# Editing a nanobody against the nucleoid-associated protein J5681_02690

The nanobody covered a largely helical surface of the bacterial nucleoid-associated protein J5681_02690. Acidic side chains lay there among exposed methionine, leucine and isoleucine residues, and a glycine-rich loop between short strands bordered the site. All structures and binding effects described here came from computer models of the interface, not from measurements.

Target sequence: MNIQGLMQQAQKMQKRMAALEAEFKNETFNTEAGGGAVKVTMTGDMKITNIEFSKDLLSDDPEMLTDLFIAAVNQSIETVRKEKENRLSKLVGNKINGFPGLF

Starting nanobody sequence: EVQLVESGGGLVQPGGSLRLSCAASGYDFSSYSMGWYRQAPGKGREFVAAISRRGSTVYADSVKGRFTISRDNSKNTVYLQMNSLRAEDTAVYYCAALHRSRGGKEYWGQGTQVTVSS

Here is the predicted structure of the unmutated complex.
Amino acid sequence: MNIQGLMQQAQKMQKRMAALEAEFKNETFNTEAGGGAVKVTMTGDMKITNIEFSKDLLSDDPEMLTDLFIAAVNQSIETVRKEKENRLSKLVGNKINGFPGLF
Amino acid sequence: EVQLVESGGGLVQPGGSLRLSCAASGYDFSSYSMGWYRQAPGKGREFVAAISRRGSTVYADSVKGRFTISRDNSKNTVYLQMNSLRAEDTAVYYCAALHRSRGGKEYWGQGTQVTVSS
Repeated sequence: MNIQGLMQQAQKMQKRMAALEAEFKNETFNTEAGGGAVKVTMTGDMKITNIEFSKDLLSDDPEMLTDLFIAAVNQSIETVRKEKENRLSKLVGNKINGFPGLF
Repeated sequence: EVQLVESGGGLVQPGGSLRLSCAASGYDFSSYSMGWYRQAPGKGREFVAAISRRGSTVYADSVKGRFTISRDNSKNTVYLQMNSLRAEDTAVYYCAALHRSRGGKEYWGQGTQVTVSS
């Protein structure tokens, strides 16, 4: 094994990871909270492009609406983060040893 | 940490009533928003009713005037009083809890079956 061949393999992997990340940031993800009462659309670079919610949540006190918005947005962030991690893991062939059962 | 156990489901005739209970255990029940959701066979889970930490309530249009959500913080329990039941109310009913300070993570019970049939 020569050093130049090993460096070429590392550079190819870096380019593949960069390409995956560039494609991923343009993907959209849909998540929801409250049994679909709040729905969020988010891009792979974590930009919210749409929020829909049931008018049933409208009341004199906005507390429940706000609670469900917080839930839906944070679940969207977690969904996007986990999907990116999963795709990077598949690209490099790594197994996530710290999370048994996440294959 | 939060555990939710629903009870009170069963078979009831159209026009009848049931009272669902959801007993919560874990950290500081009074700081959670609580809700009831349902899932009919072959359908997605849908919102039924919710009650905030301070007691404000919201209802799906399909249940307004028939269902009442309430909470008793001294018993760590949320209730759903269901009156004037219809066949379309047949579903598995789930209790859920949500804590704003925990990023809005939702905790779900196992569900209780409600069947409205002649």

In the starting model, the binder's CDR1 and CDR2 loops met target Glu63, Met64 and Asp67, while CDR3 followed the helix from Asp67 to Asn74. Framework residues also took part: binder Tyr37 lay against target Gly34 and Gly35, and binder Phe47 against target Ala37, Asp56 and Leu57.

Each trial was made from and compared with the template, meaning the best design up to that point.

## Trial 1: S33D+S52K+R54T+L98F

S33D+S52K+R54T+L98F was predicted to weaken binding greatly. In the template, binder Ser33 hydrogen-bonded to target Asp67, Ser52 and Arg54 met target Glu63, and Leu98 rested on the helix. The variant could not be placed reliably, so its contacts were unknown. An aspartate beside target Asp67 may have been repelled, but that edit was not tested separately.

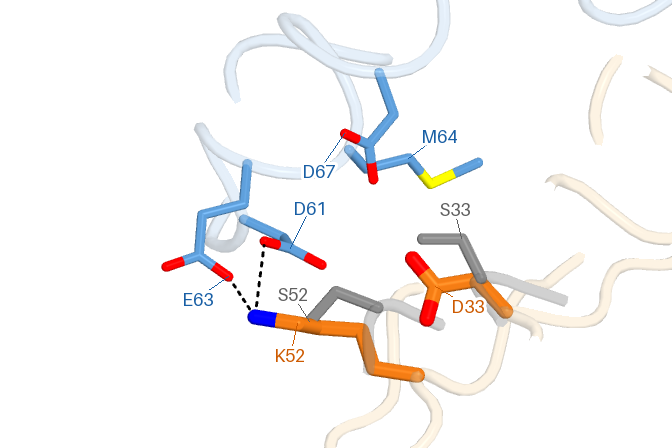
S52K and S33D near target Glu63, Met64 and Asp67, with old side chains in gray, new ones in orange and target residues in blue. These views use one predicted model apiece and draw its polar contacts as dashes; the description keeps to bonds found in a majority of the models.

## Trial 2: S52Q+R53T+R54N+L98T

With S52Q+R53T+R54N+L98T, predicted affinity was far lower. The edits replaced the CDR2 stretch facing the acidic helix, including binder Arg53, which had formed salt bridges with target Glu63 and Asp67. No dependable binding mode emerged. Removing both arginines plausibly left the loop less suited to a negative surface, although the other edits could also have been responsible.

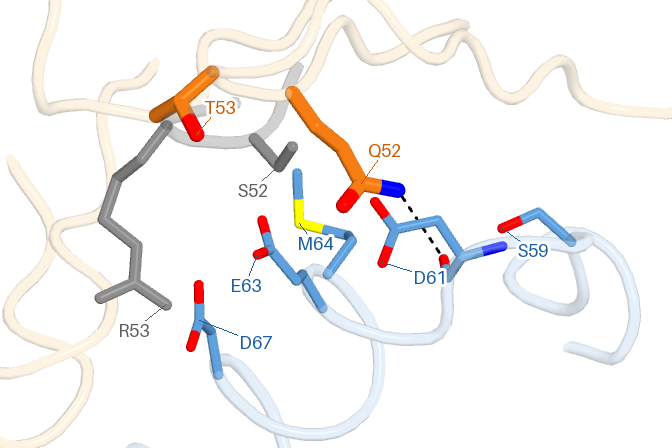
S52Q and R53T beside target Asp61, Glu63, Met64 and Asp67.

## Trial 3: R53K+Y59N+R100D+E106W

The R53K+Y59N+R100D+E106W variant was expected to be a much weaker binder. In CDR3, Arg100 had paired with target Asp67, and Glu106 had hydrogen-bonded to the backbone of target Gly34. The variant's position was uncertain. Both the charge reversal near Asp67 and the bulky ring beside the glycine loop were possible causes.

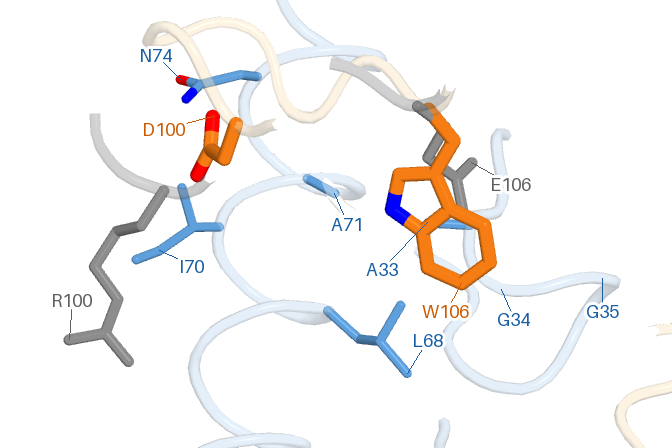
E106W and R100D, overlaid on the template's pose, with target Ala33, Gly34, Ile70 and Ala71.

## Trial 4: I51K+Y59F+L98V+G103K

I51K+Y59F+L98V+G103K was predicted to strengthen binding, and this design became the template. Binder Leu98 had pressed against target Asp67, Leu68 and Ala71, whereas the shorter Val98 only grazed the helix. Binder Lys103 lacked the backbone hydrogen bond that glycine had made to target Asn74. In CDR2, Lys51 had no consistent partner, and Phe59, like the tyrosine before it, just brushed target Asp56.

The new contacts arose elsewhere. Binder Arg54 gained a backbone hydrogen bond to target Glu63, and binder Val58 and Ala60 settled against target Ser59 and Asp56, respectively, though Tyr37 lost touch with target Gly35. This suggested a small reseating of the nanobody, which this trial alone could not assign to any one edit.

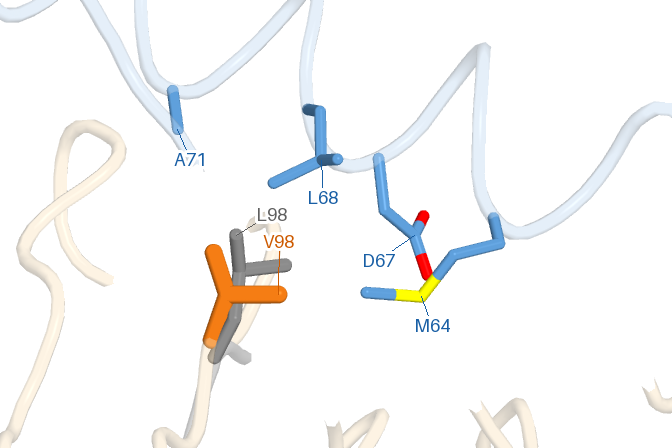
L98V facing target Met64, Asp67, Leu68 and Ala71.

## Trial 5: S52T+E106L

After S52T+E106L, the nanobody was predicted to bind much more weakly. Binder Ser52 had hydrogen-bonded to target Glu63, and Glu106 to the backbone of target Gly34. Threonine keeps a hydroxyl but adds a methyl group, while a leucine side chain cannot form hydrogen bonds. Without a trustworthy model of the complex, crowding and a lost bond both remained possible explanations.

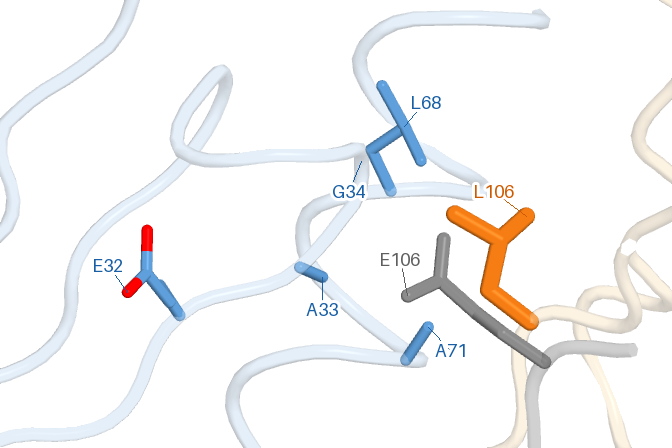
E106L next to target Glu32, Ala33 and Gly34.

## Trial 6: V98L

V98L, a return to the starting residue, lowered predicted affinity sharply. Binder Val98 had made only glancing contact with target Met64, Asp67 and Ala71, yet with leucine the nanobody had no well-defined placement. Valine therefore mattered in this template, perhaps because its smaller size let the surrounding surfaces meet. Leucine had fitted in the starting design, so its effect probably depended on the other residues present.

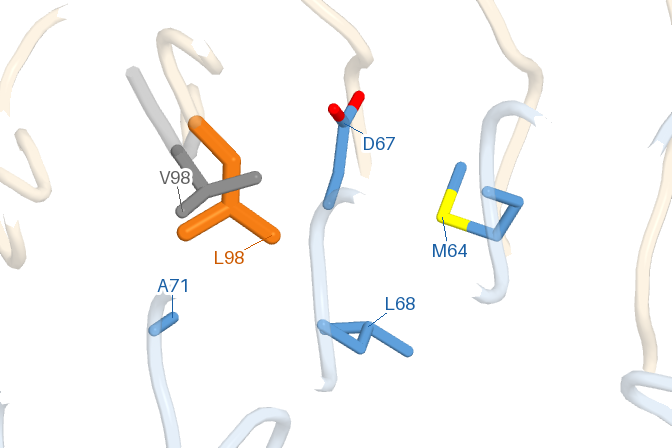
V98L opposite target Met64, Asp67, Leu68 and Ala71.

## Trial 7: R53H

The R53H variant was predicted to bind more tightly and became the template. Binder Arg53 had formed salt bridges with target Glu63 and Asp67, residues that histidine scarcely reached. The backbone hydrogen bond from binder Arg54 to Glu63 also disappeared. These contacts did not explain the gain. In general, an exposed salt bridge can be worth little once the costs of shedding water and immobilizing a long side chain are paid.

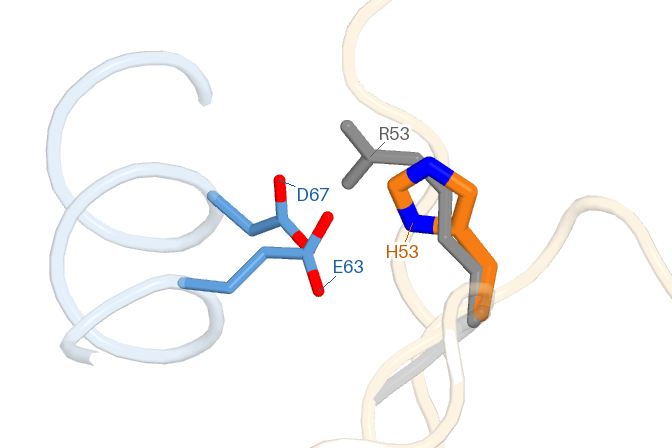
R53H beside target Glu63 and Asp67.

## Trial 8: F59R+V98F

F59R+V98F was predicted to weaken binding substantially. Binder Arg59 stayed at the fringe near target Asp56, while Phe98 lay against target Met64 and Leu68. Binder Tyr37 and Ser56 gained hydrogen bonds, but Ser33 lost its bond to target Asp67, and binder Phe47 and Ser52 lost their packing against target Leu57 and Glu63. The large ring may have gained its hydrophobic contacts by displacing its neighbours, though a contribution from F59R could not be excluded.

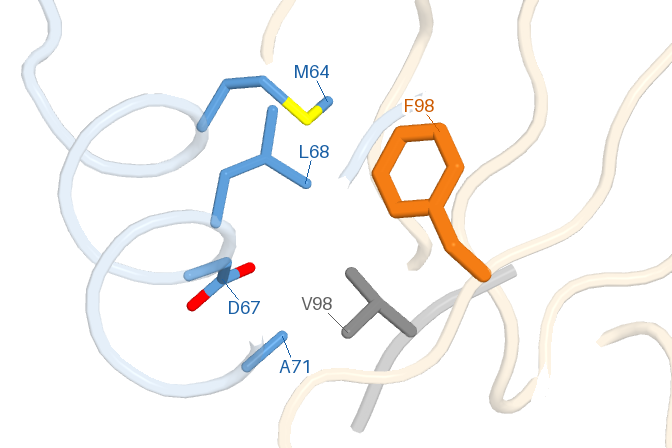
V98F among target Met64, Asp67, Leu68 and Ala71.

## Trial 9: S52N+S56A+K103F+E106D

Predicted affinity was much lower for S52N+S56A+K103F+E106D. In the template, binder Ser52 and Ser56 hydrogen-bonded to target Glu63, Lys103 skimmed target Asn74, and Glu106 reached the backbone of target Gly34. The variant gave no reliable complex. Asparagine might have been too large at position 52, or aspartate too short at 106, but the effects could not be separated.

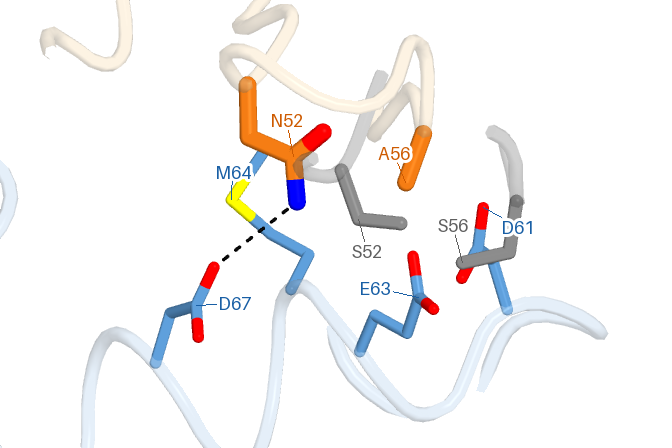
S52N and S56A near target Asp61, Glu63 and Met64.

## Trial 10: R54H+R100S

R54H+R100S gave what was expected to be a far weaker binder. Binder His54 still touched target Glu63, and Ser100 still touched target Asp67 and Ile70, with a hydrogen bond to Asp67. However, the salt bridges from Arg54 to Glu63 and from Arg100 to Asp67 were gone. The loss of charge attraction probably outweighed a new hydrogen bond between binder Ser56 and target Asp61.

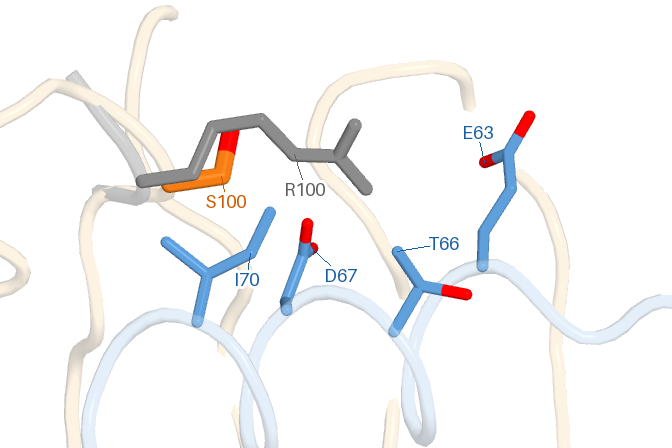
R100S with target Glu63, Thr66, Asp67 and Ile70.

## Trial 11: R100M

R100M was predicted to weaken binding by a wide margin. Binder Arg100 had hydrogen-bonded to target Thr66, paired with target Asp67 and lain along target Ile70. Methionine offers a similarly flexible chain without the charged tip. The variant had no convincing pose, which suggested that this template relied on the arginine's polar contacts.

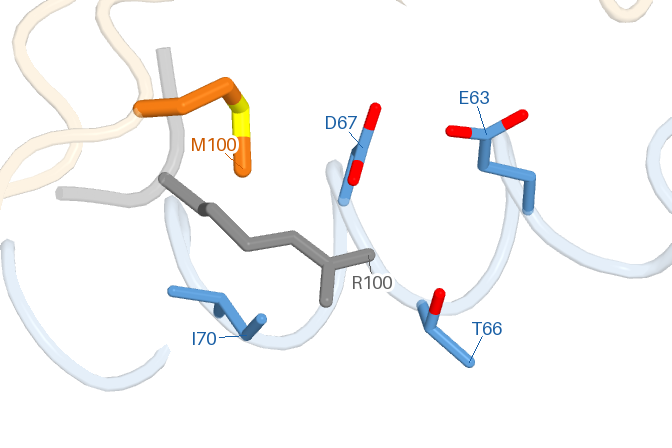
R100M alongside target Thr66, Asp67 and Ile70.

## Trial 12: S52T+V98S

The S52T+V98S design was predicted to bind far more weakly. It added a branch at binder position 52, against target Glu63, and put a polar group at position 98, where valine had lightly touched target Met64 and Leu68. The new contacts could not be established. Threonine at 52 had also accompanied the loss in trial 5, but again it was not the only edit.

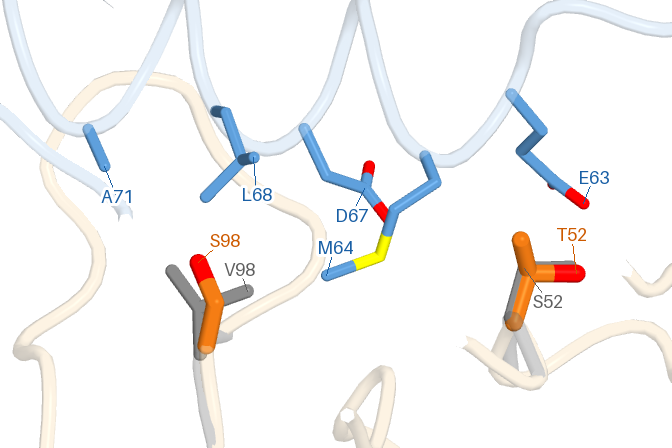
S52T and V98S, superimposed on the template's pose, with target Glu63, Met64, Asp67 and Leu68.

## Trial 13: S56D+T57F+F59P+R100D

With S56D+T57F+F59P+R100D, predicted affinity fell steeply. Binder Ser56 had contacted target Asp61 and Glu63, and Arg100 had paired with target Asp67, so both new aspartates risked repulsion. Binder Thr57 and Phe59 had been marginal to the interface, although proline could have distorted the backbone there. The modelled complex was too uncertain to distinguish these causes.

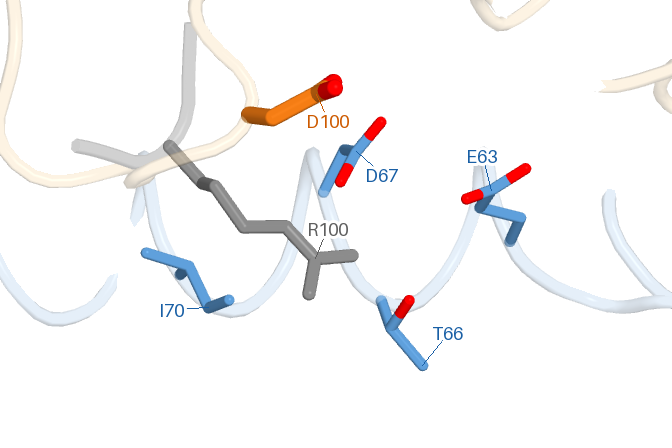
R100D, placed on the template's pose, near target Thr66, Asp67 and Ile70.

## Trial 14: R100W

R100W was expected to make the nanobody a much weaker binder. Tryptophan could not reproduce the salt bridge from binder Arg100 to target Asp67, and its rigid ring may have fitted poorly where a flexible chain had lain along target Ile70. No clear binding mode was found.

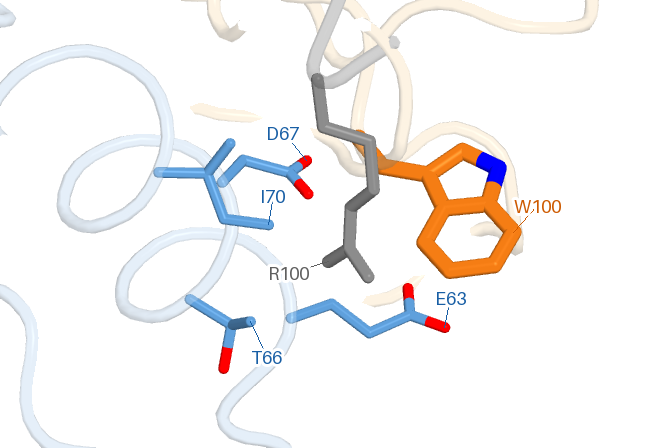
R100W facing target Thr66, Asp67 and Ile70.

## Trial 15: H99D+R100M

With H99D+R100M, predicted affinity was higher, and both edits entered the template. Binder Met100 kept the packing against target Asp67 and Ile70 while giving up arginine's polar contacts. Around it, binder Ser33 gained packing against target Asp67, His53 formed a hydrogen bond to the same residue, and Lys103 made a backbone hydrogen bond to target Asn74.

Because R100M alone had been strongly unfavorable on the same template, H99D made the difference between the two trials. Yet neither histidine nor aspartate at binder position 99 touched the target consistently. The effect was presumably indirect, perhaps through the shape of CDR3, and H99D was not tested without R100M.

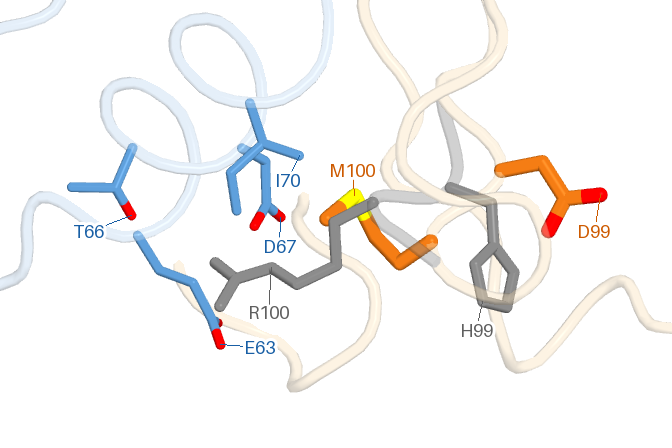
R100M and H99D with target Glu63, Thr66, Asp67 and Ile70.

## Trial 16: H53G+R54T+F59L+E106F

H53G+R54T+F59L+E106F was predicted to weaken binding severely. The edits removed the side chains through which binder His53, Arg54 and Glu106 had made polar contacts with target Asp67, Glu63 and Gly34, respectively. Losing these together could explain why the variant had no settled position, but no single edit could be blamed.

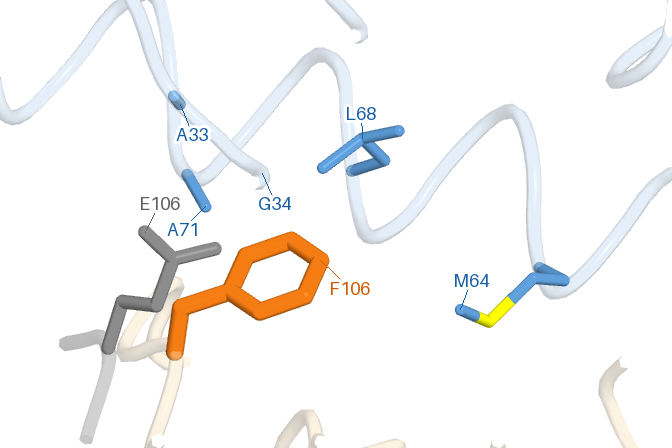
E106F near target Ala33, Gly34 and Leu68.

## Trial 17: S56A

S56A left predicted affinity about the same, so the template was kept. Binder Ala56 still rested on target Asp61 but lacked serine's hydrogen bond to its backbone. Meanwhile, binder Ser52 gained contact with target Met64, and binder His53 and Arg54 made new contacts with target Glu63. Either the hydroxyl contributed little or these adjustments compensated for it.

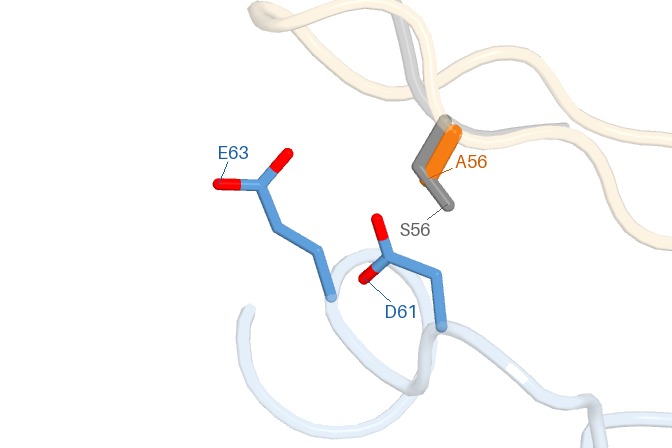
S56A beside target Asp61 and Glu63.

## Trial 18: K103W

The K103W variant was predicted to bind about as tightly as the template and was not carried forward. Both lysine and tryptophan at this CDR3 position hydrogen-bonded to target Asn74 through the binder's backbone. That probably explained why such different side chains were interchangeable here.

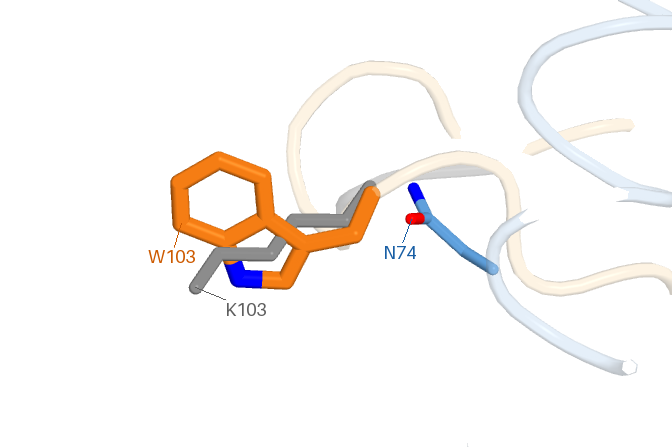
K103W next to target Asn74.

## Trial 19: H53Y

After H53Y, predicted affinity was essentially unchanged, and the template kept histidine. Binder Tyr53 only brushed target Asp67, to which His53 had hydrogen-bonded. Binder Ser56 gained packing and hydrogen bonding with target Glu63, which may have offset the loss.

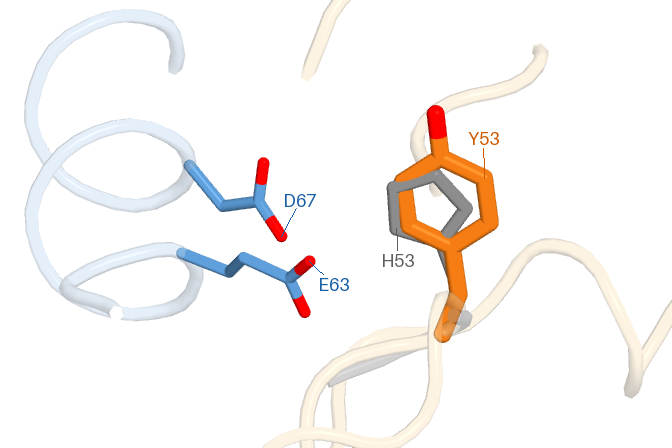
H53Y opposite target Glu63 and Asp67.

## The final design

The best design came from trial 15 and carried I51K+R53H+Y59F+L98V+H99D+R100M+G103K. It was predicted to bind far more tightly than the starting nanobody, and its interface was modelled with confidence.

Final sequence: EVQLVESGGGLVQPGGSLRLSCAASGYDFSSYSMGWYRQAPGKGREFVAAKSHRGSTVFADSVKGRFTISRDNSKNTVYLQMNSLRAEDTAVYYCAAVDMSRKGKEYWGQGTQVTVSS

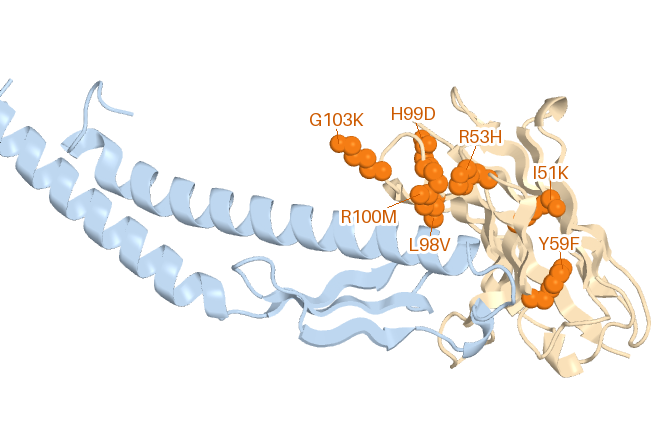
The whole final complex, with the target in pale blue, the binder in pale orange and the side chains that differ from the start as orange spheres.

## What the predictions favored

At the acidic helix, the predictions favored compact hydrogen-bonding side chains: binder Ser33 and His53 at target Asp67, and binder Ser52 at target Glu63, supported by a salt bridge from binder Arg54. More positive charge was not always better, since histidine outperformed arginine at position 53 and tyrosine later matched histidine.

The favored design covered target Leu57 and Met64 with the nonpolar binder residues Phe47, Ala50 and Val58, and the target's glycine loop with binder Tyr37 and Trp108. None of these was varied. Binder Glu106 added a hydrogen bond to that loop's backbone.

Elsewhere in CDR3, the predictions favored a small nonpolar valine at 98 and a long, flexible side chain at 100 lying along target Asp67 and Ile70. Arginine served at 100, and methionine did better only when Asp99 accompanied it. Binder position 103 tolerated tryptophan, just as position 56 in CDR2 tolerated alanine.

The predictions argued against enlarging binder Val98 or replacing Arg100 with a hydrophobic residue on its own. Predicted affinity was also much lower in every variant that replaced binder Ser52, Arg54 or Glu106, or that put aspartate at position 33, 56 or 100, facing the target's acids. Those edits always came with others, so the evidence against each was suggestive rather than conclusive.